# Mutating a minibinder against a bacterial SnoaL-like domain-containing protein

Target, a bacterial SnoaL-like domain-containing protein: MPPPPLSSTEAITEVADRLFTAIENGDRAEVDRMWSPDIAVWRVGARRDNDKARALRVIDWFLSATTERRYEILDRRVFSDESASGFVQQHTLHATGRAGQVIAMRVCIVIKLDRDGVINRIDEYFDPSELAPLLD

Starting minibinder: SKKKLKKLIDKAEDVLEDLDDDEEVKKARDNVFFLAEFSSMPEKEVKKELKKILKKMEKKLGDDADEFLEELEKI

Co-folded model of the target and the binder:
Amino acid sequence: MPPPPLSSTEAITEVADRLFTAIENGDRAEVDRMWSPDIAVWRVGARRDNDKARALRVIDWFLSATTERRYEILDRRVFSDESASGFVQQHTLHATGRAGQVIAMRVCIVIKLDRDGVINRIDEYFDPSELAPLLD
Amino acid sequence: SKKKLKKLIDKAEDVLEDLDDDEEVKKARDNVFFLAEFSSMPEKEVKKELKKILKKMEKKLGDDADEFLEELEKI
């Protein structure tokens, strides 16, 4: 199988940057394009994975609940082996709610790509009580 | 219990879907959706937020809101 034009690490880094930039910009259509039809998204405390439709509803909720979003990246570790390719990222999510509420929430996220380099798995770890101020 | 609270959240989602769209209803739906998705928050906090939503929607829900609030207090 031919390698991508960029190194595996470079290609995965570009996917990561592109995803979080899309969310910062409120670009829901770009998130949709970046996610596999078969994506599964899990968040701490959930009993089951969300399919693509439900996971995009969470994105829609977040974009609707906020007027400003910024990812402060603390660390990112790319992995690529025979079983999985992707990255682990630790970041602080900064967001401003519609009434001017400000949150800063520490997150760990694991994102995996399929063989075509398309995002197909997300596991996200954070304290959901830190999002509660966004409920206006 | 968490099970009772989850059932009440699901029921609230259903009832809010039947309401006519306006900005208040859309916001209430979003907030109930949040509670459904992030149910790992402490039960007391979820209960508090659901109560706020139901009180804001009291006029549009009528007797349904009273029933929801009564059931919520039992949890």

All structures and binding outcomes here were predicted by a model, not measured.

## Variant 1: Asn31Ser

Asn31Ser, in the binder's second helix, made the modelled interaction much weaker than in the starting design. Asparagine had rested against target Leu135, whereas the shorter serine found no lasting partner. Other contacts rearranged too, including loss of the salt bridge from binder Lys27 to target Asp136.

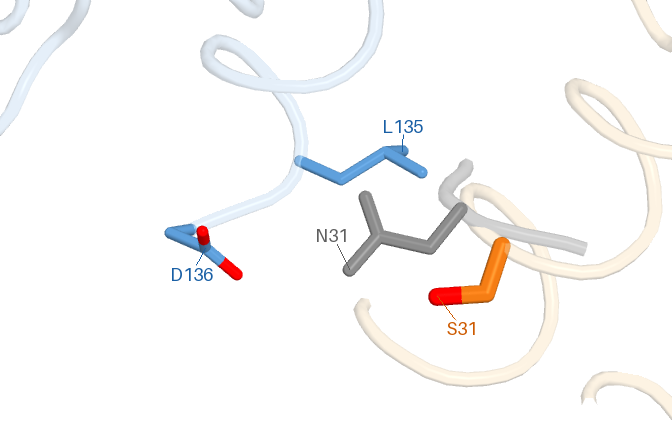
Asn31Ser, with the old side chain gray, the new one orange, and target Leu135 and Asp136 blue. These views use one predicted model apiece and draw its polar contacts as dashes; only those that persist from model to model count as bonds in the text.

## Variant 2: Ala36Ser

Ala36Ser, also in the second helix, was expected to enhance affinity and was carried forward. Alanine had only grazed target Arg54. Serine hydrogen-bonded to it, probably helping by offering the arginine a polar partner with little added bulk. Binder Phe34 also gained contact with target Ala132.

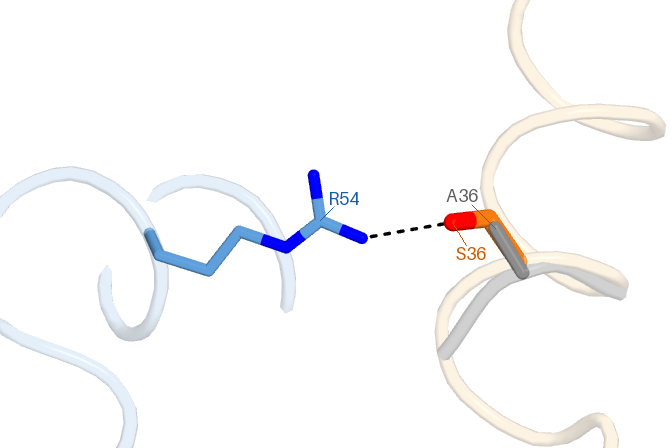
Ala36Ser beside target Arg54.

## Variant 3: Lys27Arg, Leu35Val and Phe38Asn

Together, Lys27Arg, Leu35Val and Phe38Asn were far inferior by the score to the best design so far, and the variant could not be placed reliably on the target. Previously, binder Lys27 had paired with target Asp136 and binder Leu35 had brushed Leu135, while Phe38, in the loop after the second helix, had lain against target Arg43, Phe126, Pro128 and Leu131. Losing that ring was a plausible cause, though it was not tested alone.

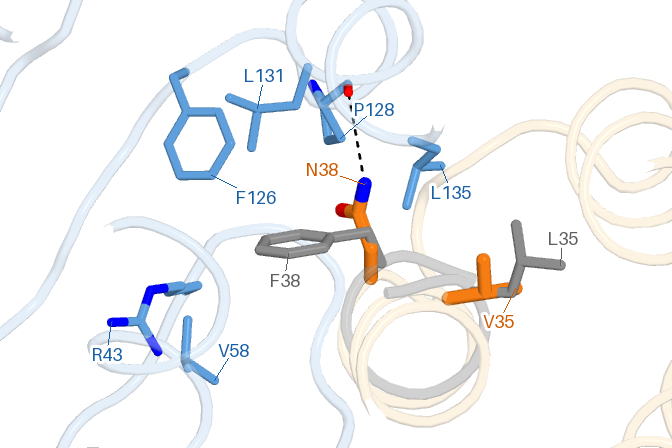
Phe38Asn and Leu35Val with target Arg43, Phe126, Pro128, Leu131 and Leu135.

## Variant 4: Glu49Tyr

Glu49Tyr, in the third helix, left predicted affinity about the same and was not kept. Tyrosine preserved glutamate's contact with target Leu135 and reached Ala132 too, but covering more of this nonpolar patch brought no clear benefit.

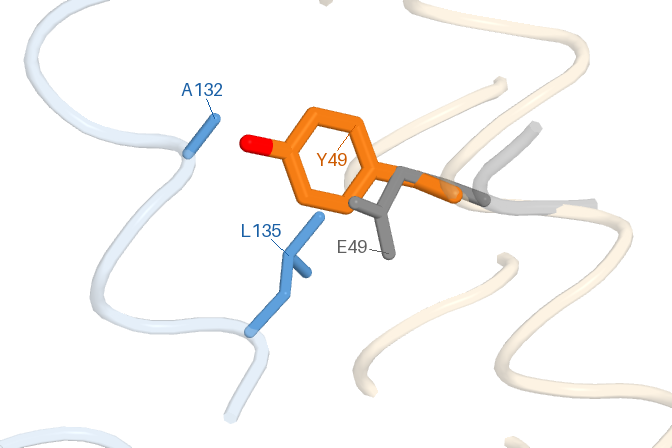
Glu49Tyr beside target Ala132 and Leu135.

## Variant 5: Asn31Tyr, Phe34Val and Leu35Phe

The modelled interaction became much weaker with Asn31Tyr, Phe34Val and Leu35Phe in the second helix. Binder Phe34 had spanned target Trp61, Leu131, Ala132 and Leu135, but valine reached only Trp61. Both new rings met target Leu135, yet position 31 lost a hydrogen bond to the target's Asp136 backbone and the binder shifted. Redistributing bulk may have spoiled the fit.

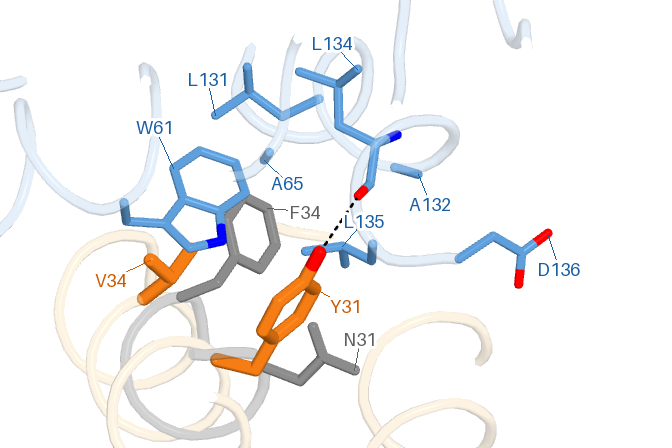
Phe34Val and Asn31Tyr with target Trp61, Leu131, Ala132, Leu135 and Asp136.

## Variant 6: Ser40His

The loop mutation Ser40His was expected to reduce affinity, so the Ala36Ser variant remained the best design so far. Histidine kept serine's contact with target Gly45 and added Pro128, which did not explain the decline.

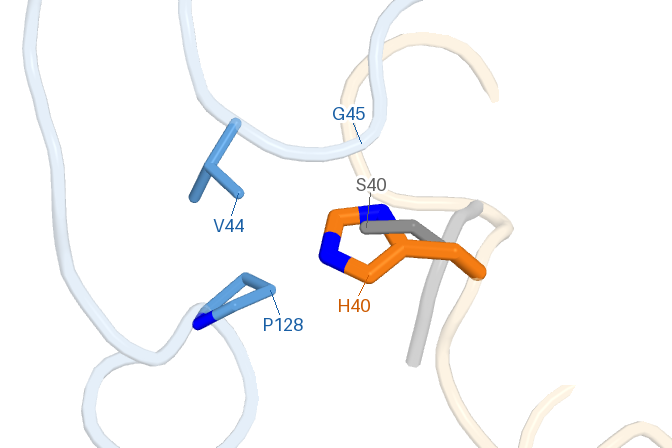
Ser40His near target Val44, Gly45 and Pro128.

## Variant 7: Lys27Gln, Asp30Pro and Phe33Pro

Combining Lys27Gln, Asp30Pro and Phe33Pro proved far inferior by the score, with no trustworthy bound arrangement. The original residues had engaged target Asp136 through Lys27, target Trp61 and Ser64 through Asp30, and target Arg54, Arg57, Val58 and Trp61 through Phe33. Proline lacks the backbone amide hydrogen that helices rely on, so two prolines may also have disrupted the second helix.

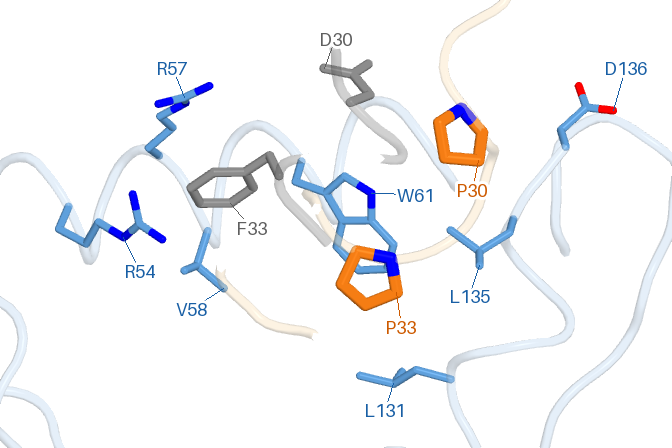
Phe33Pro and Asp30Pro, laid onto the earlier design's pose, with target Arg54, Arg57, Val58 and Trp61.

## Variant 8: Asp30Ser, Glu49Tyr and Glu67Asp

With Asp30Ser, Glu49Tyr and Glu67Asp, the modelled interaction got stronger, and all three were carried forward. Binder Ser30 gave up aspartate's hydrogen bonds to target Trp61 and Ser64, while its neighbour Asn31 gained bonds to target Trp61 and the Leu135 backbone. Binder Lys27 traded its salt bridge with target Asp136 for a hydrogen bond to that residue's backbone.

Binder Tyr49 again covered target Ala132 and Leu135, and position 67, in the fourth helix, had no stable target contact before or after. Since Glu49Tyr alone had been neutral, the gain presumably needed at least one of the other mutations.

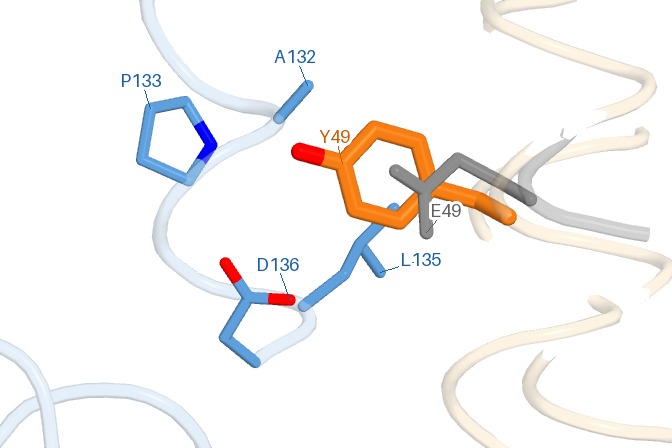
Glu49Tyr with target Ala132, Pro133, Leu135 and Asp136.

## Variant 9: Lys6Leu

Lys6Leu, in the first helix, was inferior by the score to the best design so far. Neither side chain engaged the target consistently, so the contacts offered no explanation.

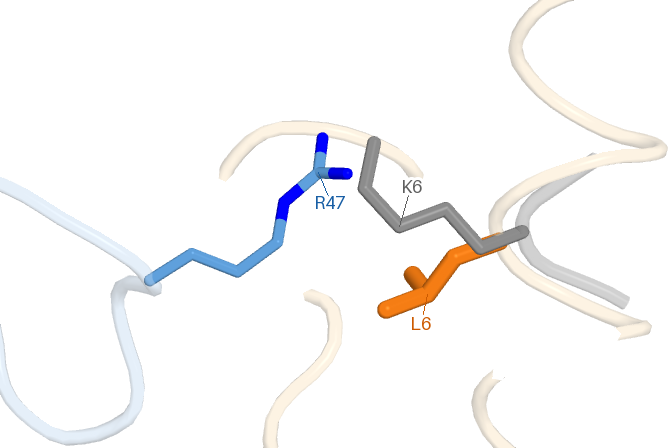
Lys6Leu with target Arg47.

## Variant 10: Lys27Met

Predicted affinity hardly moved with Lys27Met, which was not retained. Methionine only skimmed target Ser64 and Arg98. Lysine's hydrogen bond to the target's Asp136 backbone disappeared, as did the one from binder Asn31 to the target's Leu135 backbone, suggesting that neither was essential.

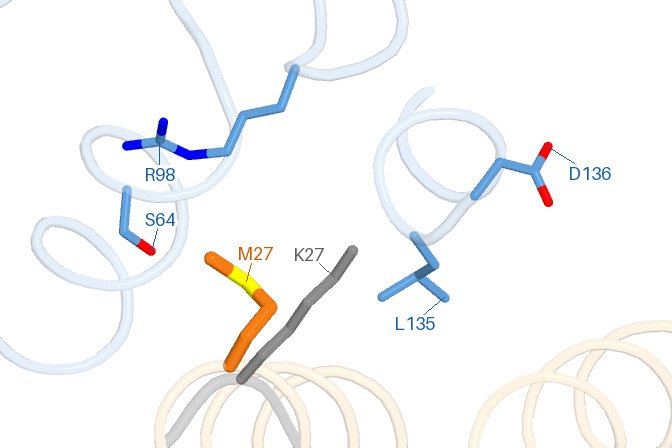
Lys27Met with target Ser64, Arg98, Leu135 and Asp136.

## Variant 11: Ser40His and Glu45Val

The pair Ser40His and Glu45Val was superior by the score and gave a new best design so far. Histidine lay against target Gly45 and Pro128, this time also hydrogen-bonding to the target's Val44 backbone. In the third helix, valine gave up glutamate's hydrogen bond to target Ser129 and lightly touched Ala132. Ser40His alone had been unfavorable, so the benefit may have come from Glu45Val, or from histidine fitting differently alongside it and the mutations kept from variant 8.

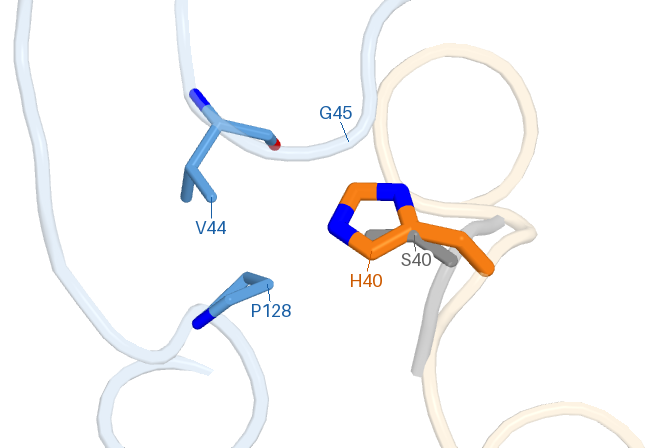
Ser40His beside target Val44, Gly45 and Pro128.

## Variant 12: Met41Val

Met41Val, in the binder's loop, was expected to reduce affinity sharply. Methionine had reached target Pro128 and Ser129, whereas valine met only Pro128. A new contact between binder Tyr49 and target Asp136 did not compensate. The site appeared to suit a long, flexible side chain.

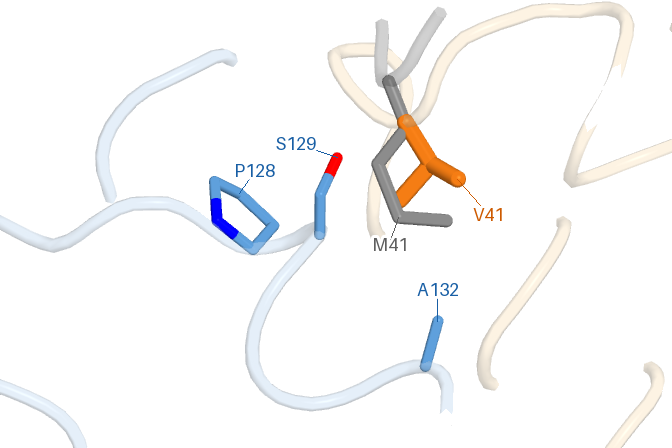
Met41Val with target Pro128, Ser129 and Ala132.

## Variant 13: Phe33Asp and His40Tyr

Phe33Asp with His40Tyr greatly weakened the modelled interaction. Tyrosine preserved histidine's contacts and also leaned on target Val44. By contrast, where binder Phe33 had covered target Arg54, Arg57 and Val58, aspartate scarcely reached Arg57. That lost packing was the likelier cause: arginines offer broad surfaces to a ring, which an opposite charge need not replace.

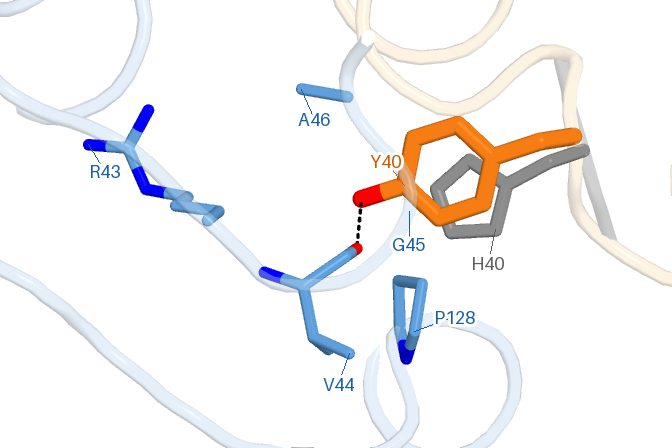
His40Tyr with target Arg43, Val44, Gly45, Ala46 and Pro128.

## Variant 14: Ser30Met and Met41Ile

The variant carrying Ser30Met and Met41Ile was far inferior by the score. Binder Met30 settled against target Asp60 and Trp61, and binder Ile41 still met Pro128 and Ser129, so lost contacts did not explain it. Isoleucine, like valine, branches close to the backbone, which may suit position 41 poorly, but Ser30Met could also have been responsible.

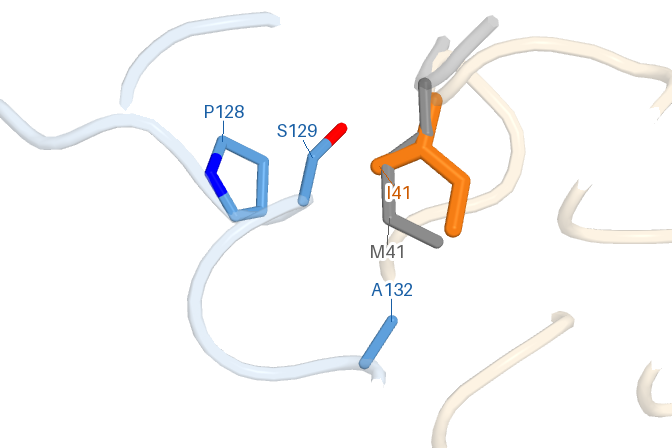
Met41Ile with target Pro128, Ser129 and Ala132.

## Variant 15: His40Leu

His40Leu left the modelled interaction essentially unchanged, so histidine stayed. Leucine lay against target Gly45 and Arg47 instead of Gly45 and Pro128. The hydrogen bond to target Val44 gave way to backbone bonds from binder Ser39 and Leu40 to target Gly45, apparently an even trade.

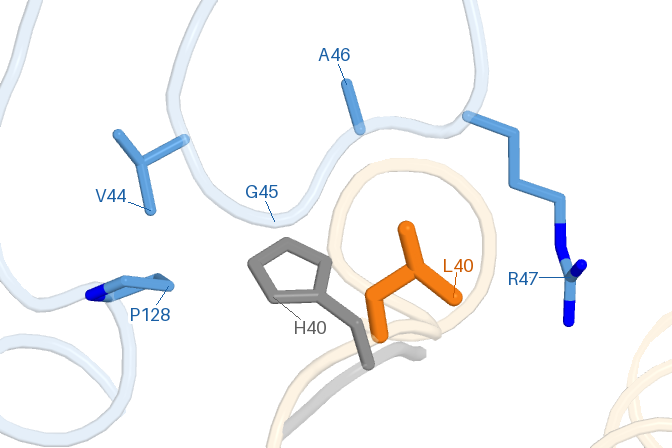
His40Leu with target Val44, Gly45, Ala46, Arg47 and Pro128.

## Variant 16: Ser30Tyr, Phe34Leu and His40Asn

Ser30Tyr, Phe34Leu and His40Asn together were expected to reduce affinity greatly. Asparagine kept histidine's contacts, and tyrosine spread over target Asp60, Trp61 and Ser64. However, binder position 34 no longer reached target Leu131, although binder Phe38 now did, and binder Leu35 lost target Leu135. Removing the ring at 34 or adding bulk at 30 could each have contributed.

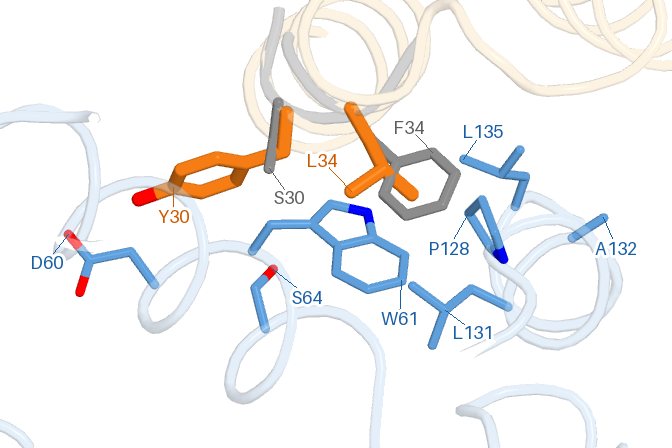
Phe34Leu and Ser30Tyr with target Asp60, Trp61, Ser64, Leu131 and Leu135.

## The final design

Variant 11 was the best overall, carrying Asp30Ser, Ala36Ser, Ser40His, Glu45Val, Glu49Tyr and Glu67Asp. Its modelled interaction was much stronger than the starting design's, and its interface was predicted with confidence.

Final sequence: SKKKLKKLIDKAEDVLEDLDDDEEVKKARSNVFFLSEFSHMPEKVVKKYLKKILKKMEKKLGDDADDFLEELEKI

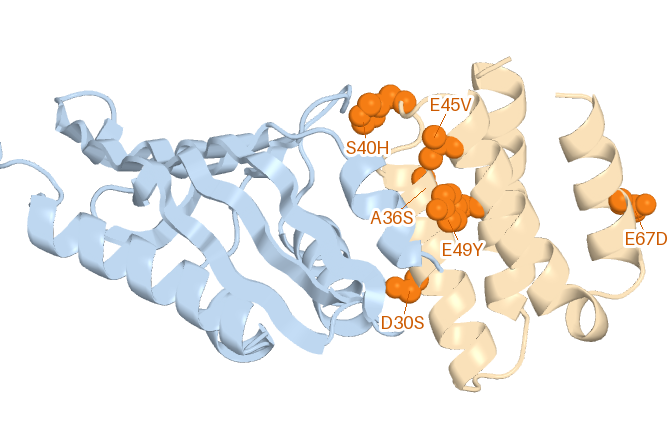
The final complex, with the target pale blue, the binder pale orange and the mutated side chains as orange spheres.

## What this target wants from a binder

The predictions favored an aromatic core on the binder's second helix and following loop: Phe33 against target Arg54, Arg57 and Val58; Phe34 against target Trp61, Leu131 and Leu135; and Phe38 against target Arg43, Val58, Phe126 and Pro128. Every variant replacing one of these rings fared far worse, though each also carried other mutations.

Single mutations supported asparagine at binder position 31, which ended up hydrogen-bonded to target Trp61 and the Leu135 backbone, and flexible methionine at 41, against target Pro128 and Ser129. They also favored serine at 36, although its bond to target Arg54 was not among the final design's main contacts. Binder position 27 tolerated methionine, and 40 accepted histidine or leucine once Val45 was present. Binder Ser30, Val45 and Tyr49 were supported only as parts of combinations.

The predictions argued against shortening binder Asn31, placing valine at 41 or leucine at 6 and, less directly, against isoleucine at 41, bulk at 30 and prolines in the second helix. Extra contacts alone did not reliably raise predicted affinity.